Changing a minibinder against precorrin-2 C(20)-methyltransferase

The target is precorrin-2 C(20)-methyltransferase from Alphaproteobacteria.

Target sequence: MARLIGIGVGPGDPELITLKAARLLKEALVIAYPAPMQGEGLARSIVGDLIPAGRVEIPLRMEMSLDRDSANAAYDAGAVEIAKHLEEGRDVAVLCEGDPLLFGSFIYLMERLGDRFDVQVVPGISSPMASAAAALMPLAVQDEAVLLIPASRSEEELERLIAGTQTACLFKVGRHLDKIRRVLLRLNRLDKARYVERASQAHEQCLTLDQAIAKGGVYFAMVLVRS

Starting binder: QSKSEDEKEDNSLDLLRLARMLKNIREQLKNSSNSSDSKDIEEAIQDFHFDVIDFIEDNADDLDEDEKEVLELLIEQFRQVAKEFEQRQQQQ

In silico complex, binder last:
């Protein structure tokens, strides 16, 4: 029976692709992945030549549209195309930057297709793990709790939730750095924060939050905060 | 009803940031002549693209008409830049 396979390809460094992911990428006849309207996107670029020539590729083009449901439209259309291949008995590998189940686009395909087809997930090294490695920052010791949260949450919610945990990993921080700074200053944790962009990639940088604000944040970035 | 003064200020700062990013991409593309520069430009193009999607997902219901017009202008200018970069890459 054909499978929908969410494959975590890790945070950027091809050497952080798991052996299982590498094997399945070479075997799959159909490869799907999120993509900008132009270019291949991060997930596809990470795997490079691990995908043999001649495979069917289904880029899920993410449109910059003021219509609220442009992302839903991409996943709806992608699910239709993916389902055709699954119905014909071909496994479809969905490439996922980091891990497929941590704020990943595979979740939206699984919601659309999971009742109809067999689903398999191959875990990948997530961005908090790669960012922690870049910063040499432990995520948790002993009984510590770790918060994983998008930076788009309100300033009040960020403050409340971060205050309740010993470590916070903030996602999608690029345009939220000033808000994050205000929260961490009020919590007396600003000096305990590190910004990491492009973790495990050639242009990786690990900065203080003030340095990141001065430089300007990028989309592929995280803030890690200890207590 | 419109957003508070603080929320309107945040949208204006986000749009200014996007405009600055686009200006920087244009300058990089204008001054670029080698493959090392191509990787930097590709990264900046991807950052802009997903930052715009993220901004829209967070704020589309809260943008006033002037903010929407500015954003649409930035998106159109970006499409021209991305097309130019793609054409340059095809000339190898």
């Amino acid at each position: 029976m054909a499978r929908l396979i969410g494959i975590g390809v890790g945070p950027g460094d091809p050497e952080l692709i798991t052996l299982k992911a590498a094997r399945l990428l070479k075997e799959a006849l159909v490869i799907a992945y999120p993509a900008p309207m132009q270019g291949e996107g991060l997930a596809r670029s990470i795997v490079g030549d691990l995908i043999p020539a001649g495979r069917v590729e289904i880029p899920l083009r993410m449109e910059m549209s003021l219509d609220r449901d442009s992302a839903n439209a991409a996943y709806d259309a992608g699910a239709v195309e993916i389902a055709k291949h699954l119905e014909e008995g071909r496994d479809v590998a969905v490439l996922c930057e980091g891990d497929p189940l941590l704020f990943g686009s595979f979740i939206y395909l699984m919601e659309r297709l999971g009742d109809r087809f067999d689903v398999q997930v191959v875990p990948g090294i997530s961005s908090p793990m790669a960012s922690a490695a870049a910063a040499l920052m432990p995520l948790a010791v002993q009984d510590e709790a770790v918060l994983l949260i998008p930076a788009s949450r309100s300033e009040e919610e960020l403050e409340r939730l971060i205050a309740g945990t010993q470590t916070a990993c903030l996602f999608k921080v690029g345009r939220h750095l000033d808000k994050i700074r205000r929260v961490l200053l009020r919590l007396n944790r600003l000096d305990k924060a590190r910004y990491v962009e492009r973790a495990s990639q050639a242009h990786e940088q690990c900065l203080t939050l003030d340095q990141a604000i001065a430089k300007g944040g990028v989309y592929f970035a995280m803030v890690l905060v200890r207590s | 009803q419109s957003k508070s003064e603080d929320e309107k200020e945040d949208n204006s700062l986000d749009l200014l940031r996007l405009a600055r990013m686009l200006k920087n991409i244009r300058e990089q593309l204008k001054n670029s002549s080698n493959s090392s520069d191509s990787k930097d430009i590709e990264e900046a193009i991807q950052d802009f693209h997903f930052d715009v999607i993220d901004f829209i997902e967070d704020n589309a219901d809260d943008l006033d008409e002037d903010e929407k017009e500015v954003l649409e202008l930035l998106i159109e200018q970006f499409r021209q830049v991305a097309k130019e970069f793609e054409q340059r890459q095809q000339q190898q």

All structures and shifts in binding described here come from computation, not measurement.

Trial 1 makes Q46S/I56Y in the binder's second helix, where Q46 rests against the target's G41 and I56 against its M64, S65 and L66. With these changes present, the binder's hold is predicted to loosen. S46 only grazes target F220, while Y56 packs against target L66 and hydrogen-bonds to its backbone. Positions 56 and 53 both lose target M64, so poorer cover of that methionine may contribute. The starting design remains the incumbent, the best so far.

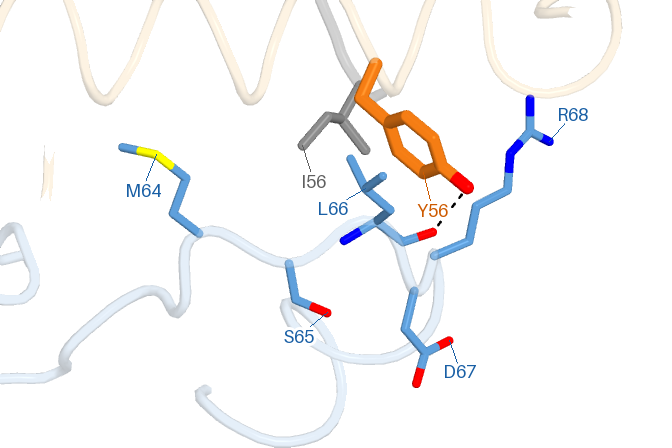
I56Y beside target M64, S65 and L66, with the old side chain gray, the new one orange and target residues blue. In every panel, a dashed line is a polar contact in that particular model; the text counts only contacts that most of the models share.

Trial 2 is K39I/D54N. K39 skims target H203, while D54 forms a salt bridge with target R175 and leans on target Y219. The model estimates no real change in binding. I39 has no lasting contact, and N54 keeps Y219 and hydrogen-bonds to R175, which may make up for the missing charge.

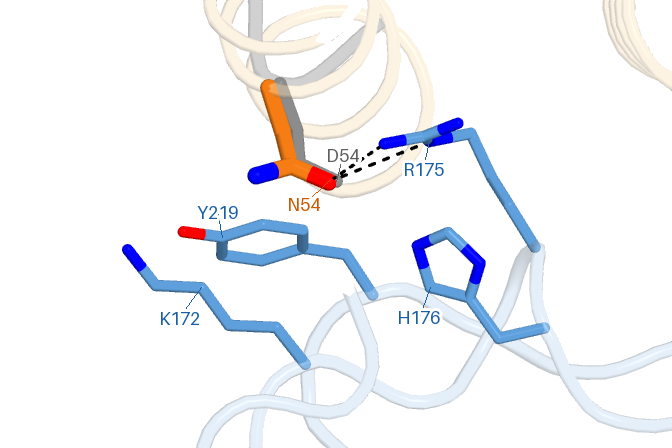
D54N with target K172, R175 and Y219.

Trial 3, D58P/L63M, replaces another salt-bridge partner of target R175 and a loop residue that brushes target L66. The pair is a predicted loss for binding. M63 settles against L66, but P58 makes no stable contact. The missing bridge and proline's tendency to disrupt helices are both plausible causes.

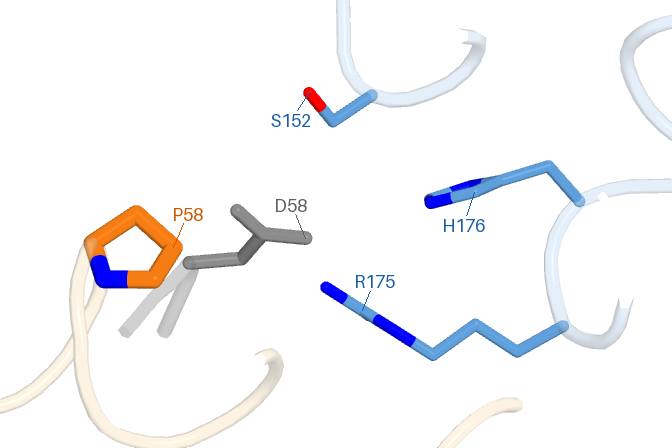
D58P near target S152, R175 and H176.

Trial 4 is R17N/D47W. R17, in the first helix, touches target R175 and hydrogen-bonds to the target backbone at G174 and G217. D47 pairs with the target's R198 and touches its V218 and Y219. This mutant is classed as neutral for predicted affinity. N17 bonds to the R175 backbone, and W47 spreads over target R198, V218, Y219 and F220. Added packing may offset the salt bridges lost at binder positions 47 and 54.

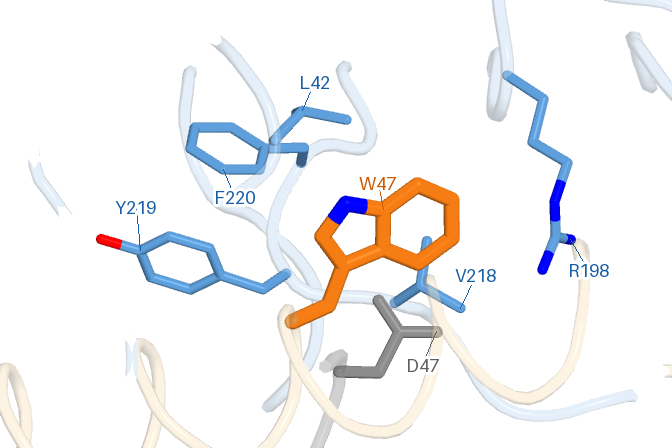
D47W with target R198, V218, Y219 and F220.

Trial 5 is D61E/E72R. D61 forms a salt bridge with target R68, and E72, in the third helix, lies against target L66. If both changes are built in, the target is expected to find the binder much the same partner. Both contacts fade, suggesting that neither is essential, though a new bond from binder R79 to the target's M64 backbone may compensate.

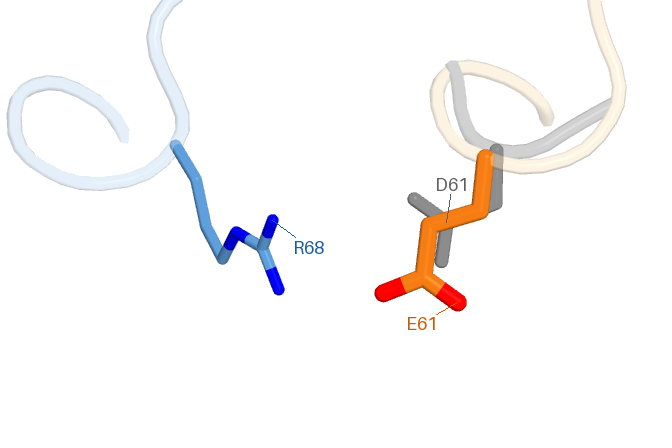
D61E beside target R68.

Trial 6 is D47E/H49L. D47 pairs with target R198, while H49 touches the target's P36, M37 and M64 and bonds to its M62 backbone. With this pair in place, the modelled grip weakens. E47 keeps the bridge and adds contacts, but L49 loses M37 and the hydrogen bond. Leucine's inability to bond to the target loop through its side chain may be the cost, although neither change is tested alone.

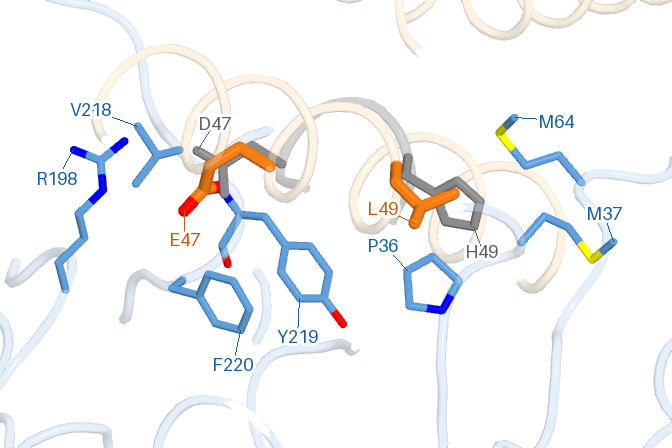
D47E/H49L with target P36, M37, M64, R198 and Y219.

Trial 7, K68I/I75E, alters third-helix residues lying against target L66 and M64 respectively. It is a computed loss for binding. Both replacements keep those partners, so the contacts alone don't explain it. A carboxylate beside a greasy methionine may carry a desolvation penalty.

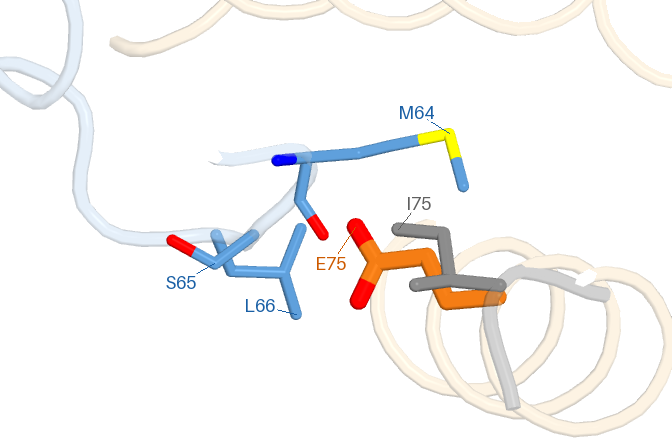
I75E near target M64, S65 and L66.

Trial 8 is F50Y/A60L. F50 sits among the target's P36, Y219 and F220, and A60 scarcely reaches its L66 and R68. The model estimates that binding stays about level. Y50 keeps both aromatic neighbours but loses P36, while L60 makes fuller contact with L66 and R68, possibly an even trade.

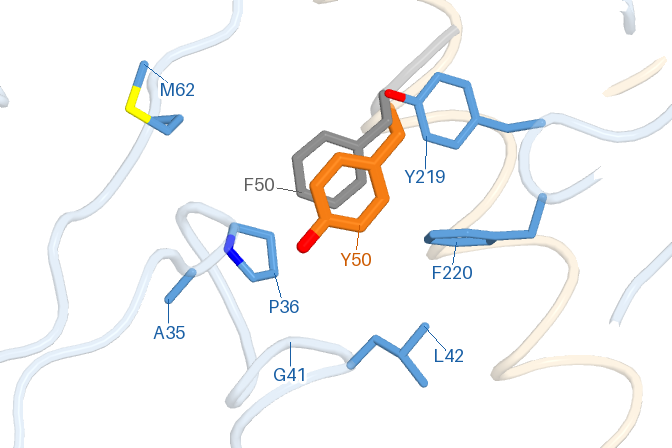
F50Y among target P36, L42, Y219 and F220.

Trial 9 is F55L/E72M, at residues touching target R175 and L66 respectively. The prediction classes this mutant as affinity-neutral. Each replacement keeps its partner, which suggests that neither the ring at 55 nor the charge at 72 is required.

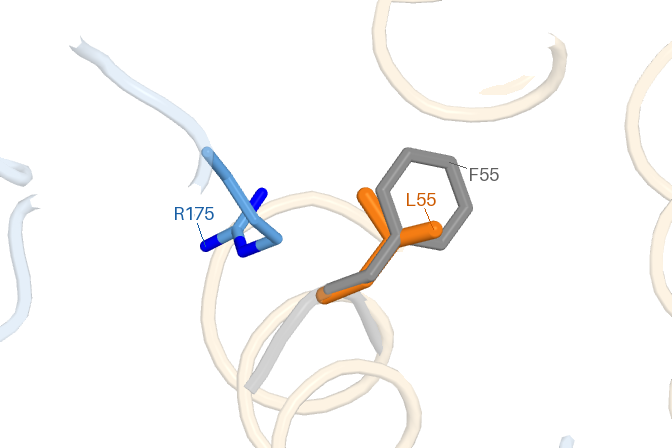
F55L beside target R175.

Trial 10 is Q46N/R79K. Q46 rests on target G41, and R79 just reaches target M64. Given these changes, the target should see an essentially unchanged partner, by prediction. N46 only brushes target P36, G41 and L42, and K79 has no persistent contact, so the original contacts probably contribute little.

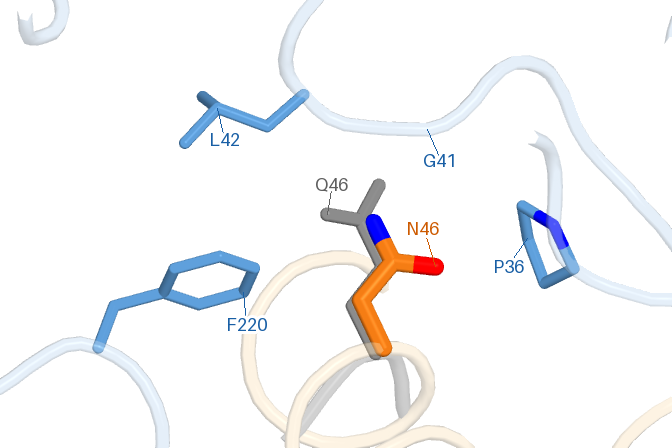
Q46N near target P36, G41 and L42.

Trial 11 is K23A/I53M. K23 has no regular target partner, while I53 touches target M62 and M64. With both changes present, the hold is predicted to stay about the same. A23 remains uninvolved and M53 keeps only M64. A new salt bridge from binder R79 to target E63 may balance the lost packing.

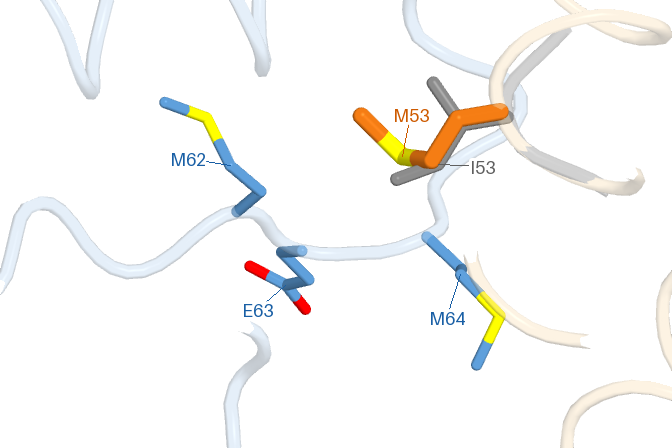
I53M with target M62, E63 and M64.

Trial 12 makes H49Q/F50Y, still on the starting design. H49 contacts the target's P36, M37, M64 and M62 backbone, and F50 its P36, Y219 and F220. The model estimates that the pair boosts binding, and this becomes the incumbent. Q49 keeps P36 and M64 and hydrogen-bonds to the target backbone at M37 and Q38. Y50 retains the ring's packing and bonds to the backbone of target L42. Since F50Y gives no gain alongside A60L, the glutamine or the combination probably matters, perhaps by satisfying exposed backbone groups.

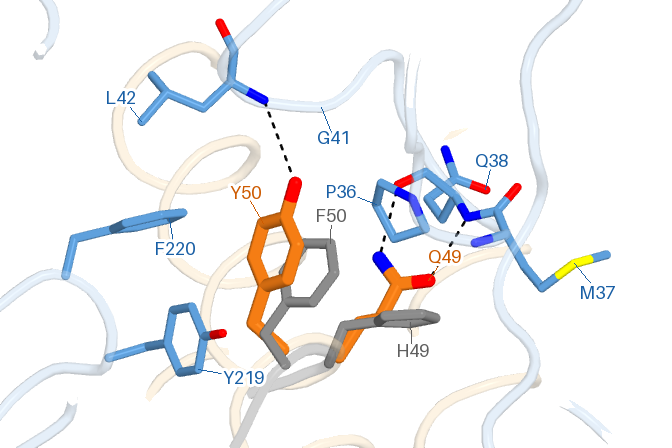
H49Q/F50Y with target P36, M37, Q38, L42, Y219 and F220.

Trial 13 adds D47H/F78Y to that incumbent, in which D47 bridges to target R198 and F78 touches target M64. This is a large predicted loss for binding. H47 lies against target F220 instead, and Y78 keeps M64. Binder E43 also loses its packing with R198 and its bond to target H203. Disruption around R198, or a hydroxyl near M64, could be responsible. The missing bridge alone seems insufficient, since the D47W variant tolerates its loss.

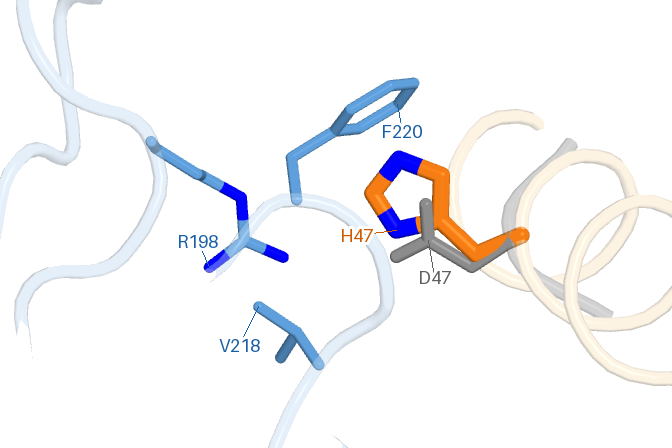
D47H near target R198, V218 and F220.

Trial 14 is E43K/I56V. E43 forms a salt bridge with target R198 and a hydrogen bond with target H203, and I56 spans target M64, S65 and L66. The mutant's predicted class is affinity-reducing. K43 loses both bonds, and V56 reaches only L66. A positive charge near arginine could hurt, as could uncovering M64, which echoes I56Y.

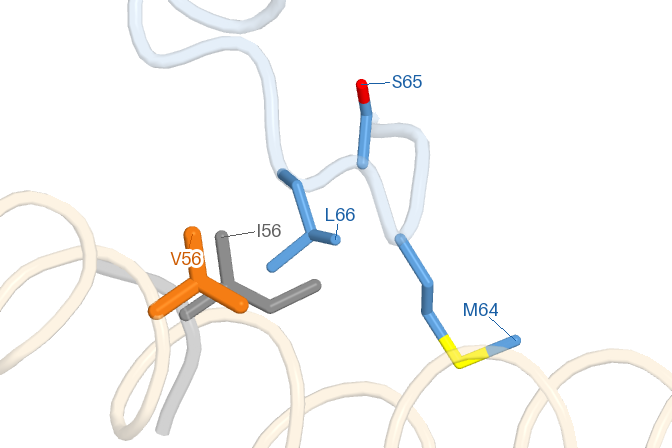
I56V beside target M64, S65 and L66.

Trial 15 is M21K/Q46M. M21, in the first helix, has no consistent target contact, and Q46 touches target G41. If these changes go into the incumbent, the target is predicted to find it a tighter partner, so both are kept. K21 hydrogen-bonds to the backbone of target G217, and M46 covers target G41 and L42. Binder D47 trades its salt bridge for contact with the target's V218 and a bond to its Y219 backbone. The backbone bonds and the added hydrophobic packing may both help.

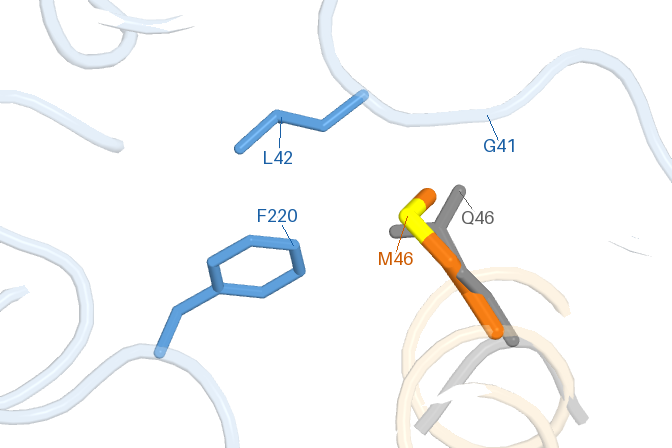
Q46M with target G41, L42 and F220.

The best design overall carries M21K/Q46M/H49Q/F50Y. It is predicted to bind far better than the start, and its interface is modelled with confidence.

Final binder: QSKSEDEKEDNSLDLLRLARKLKNIREQLKNSSNSSDSKDIEEAIMDFQYDVIDFIEDNADDLDEDEKEVLELLIEQFRQVAKEFEQRQQQQ

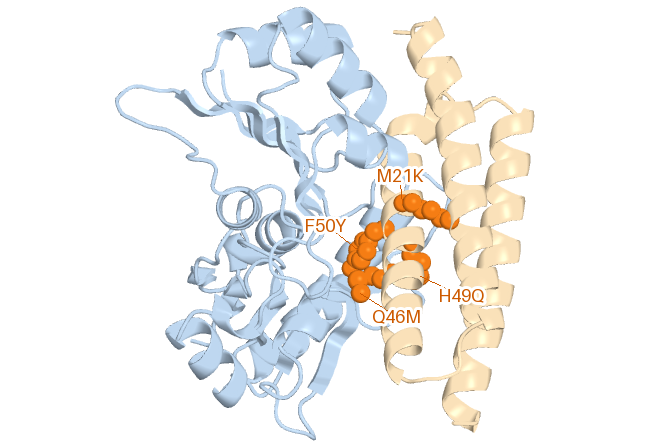
The final complex, with the target pale blue, the binder pale orange and the changed side chains as orange spheres.

The predictions favor a binder whose second helix carries most of the interface, combining packing with hydrogen bonds to the target's backbone. That means glutamine at 49 for target M37 and Q38, an aromatic ring at 50 among target P36, Y219 and F220, and methionine at 46 over target G41 and L42, supported by lysine at 21 reaching target G217. Because the changes come in pairs, individual credit remains uncertain.

They also favor nonpolar cover for target M64 and L66, particularly from binder I56, I75 and F78, with acidic side chains at 43 facing target R198 and at 14, 54 and 58 around target R175, though asparagine is tolerated at 54. Binder positions 55, 61 and 72 appear forgiving. The changes to be wary of, each seen in a pair with weaker predicted binding, are tyrosine or valine at 56, proline at 58, leucine at 49, histidine at 47, lysine at 43, and added polarity at 75 or 78.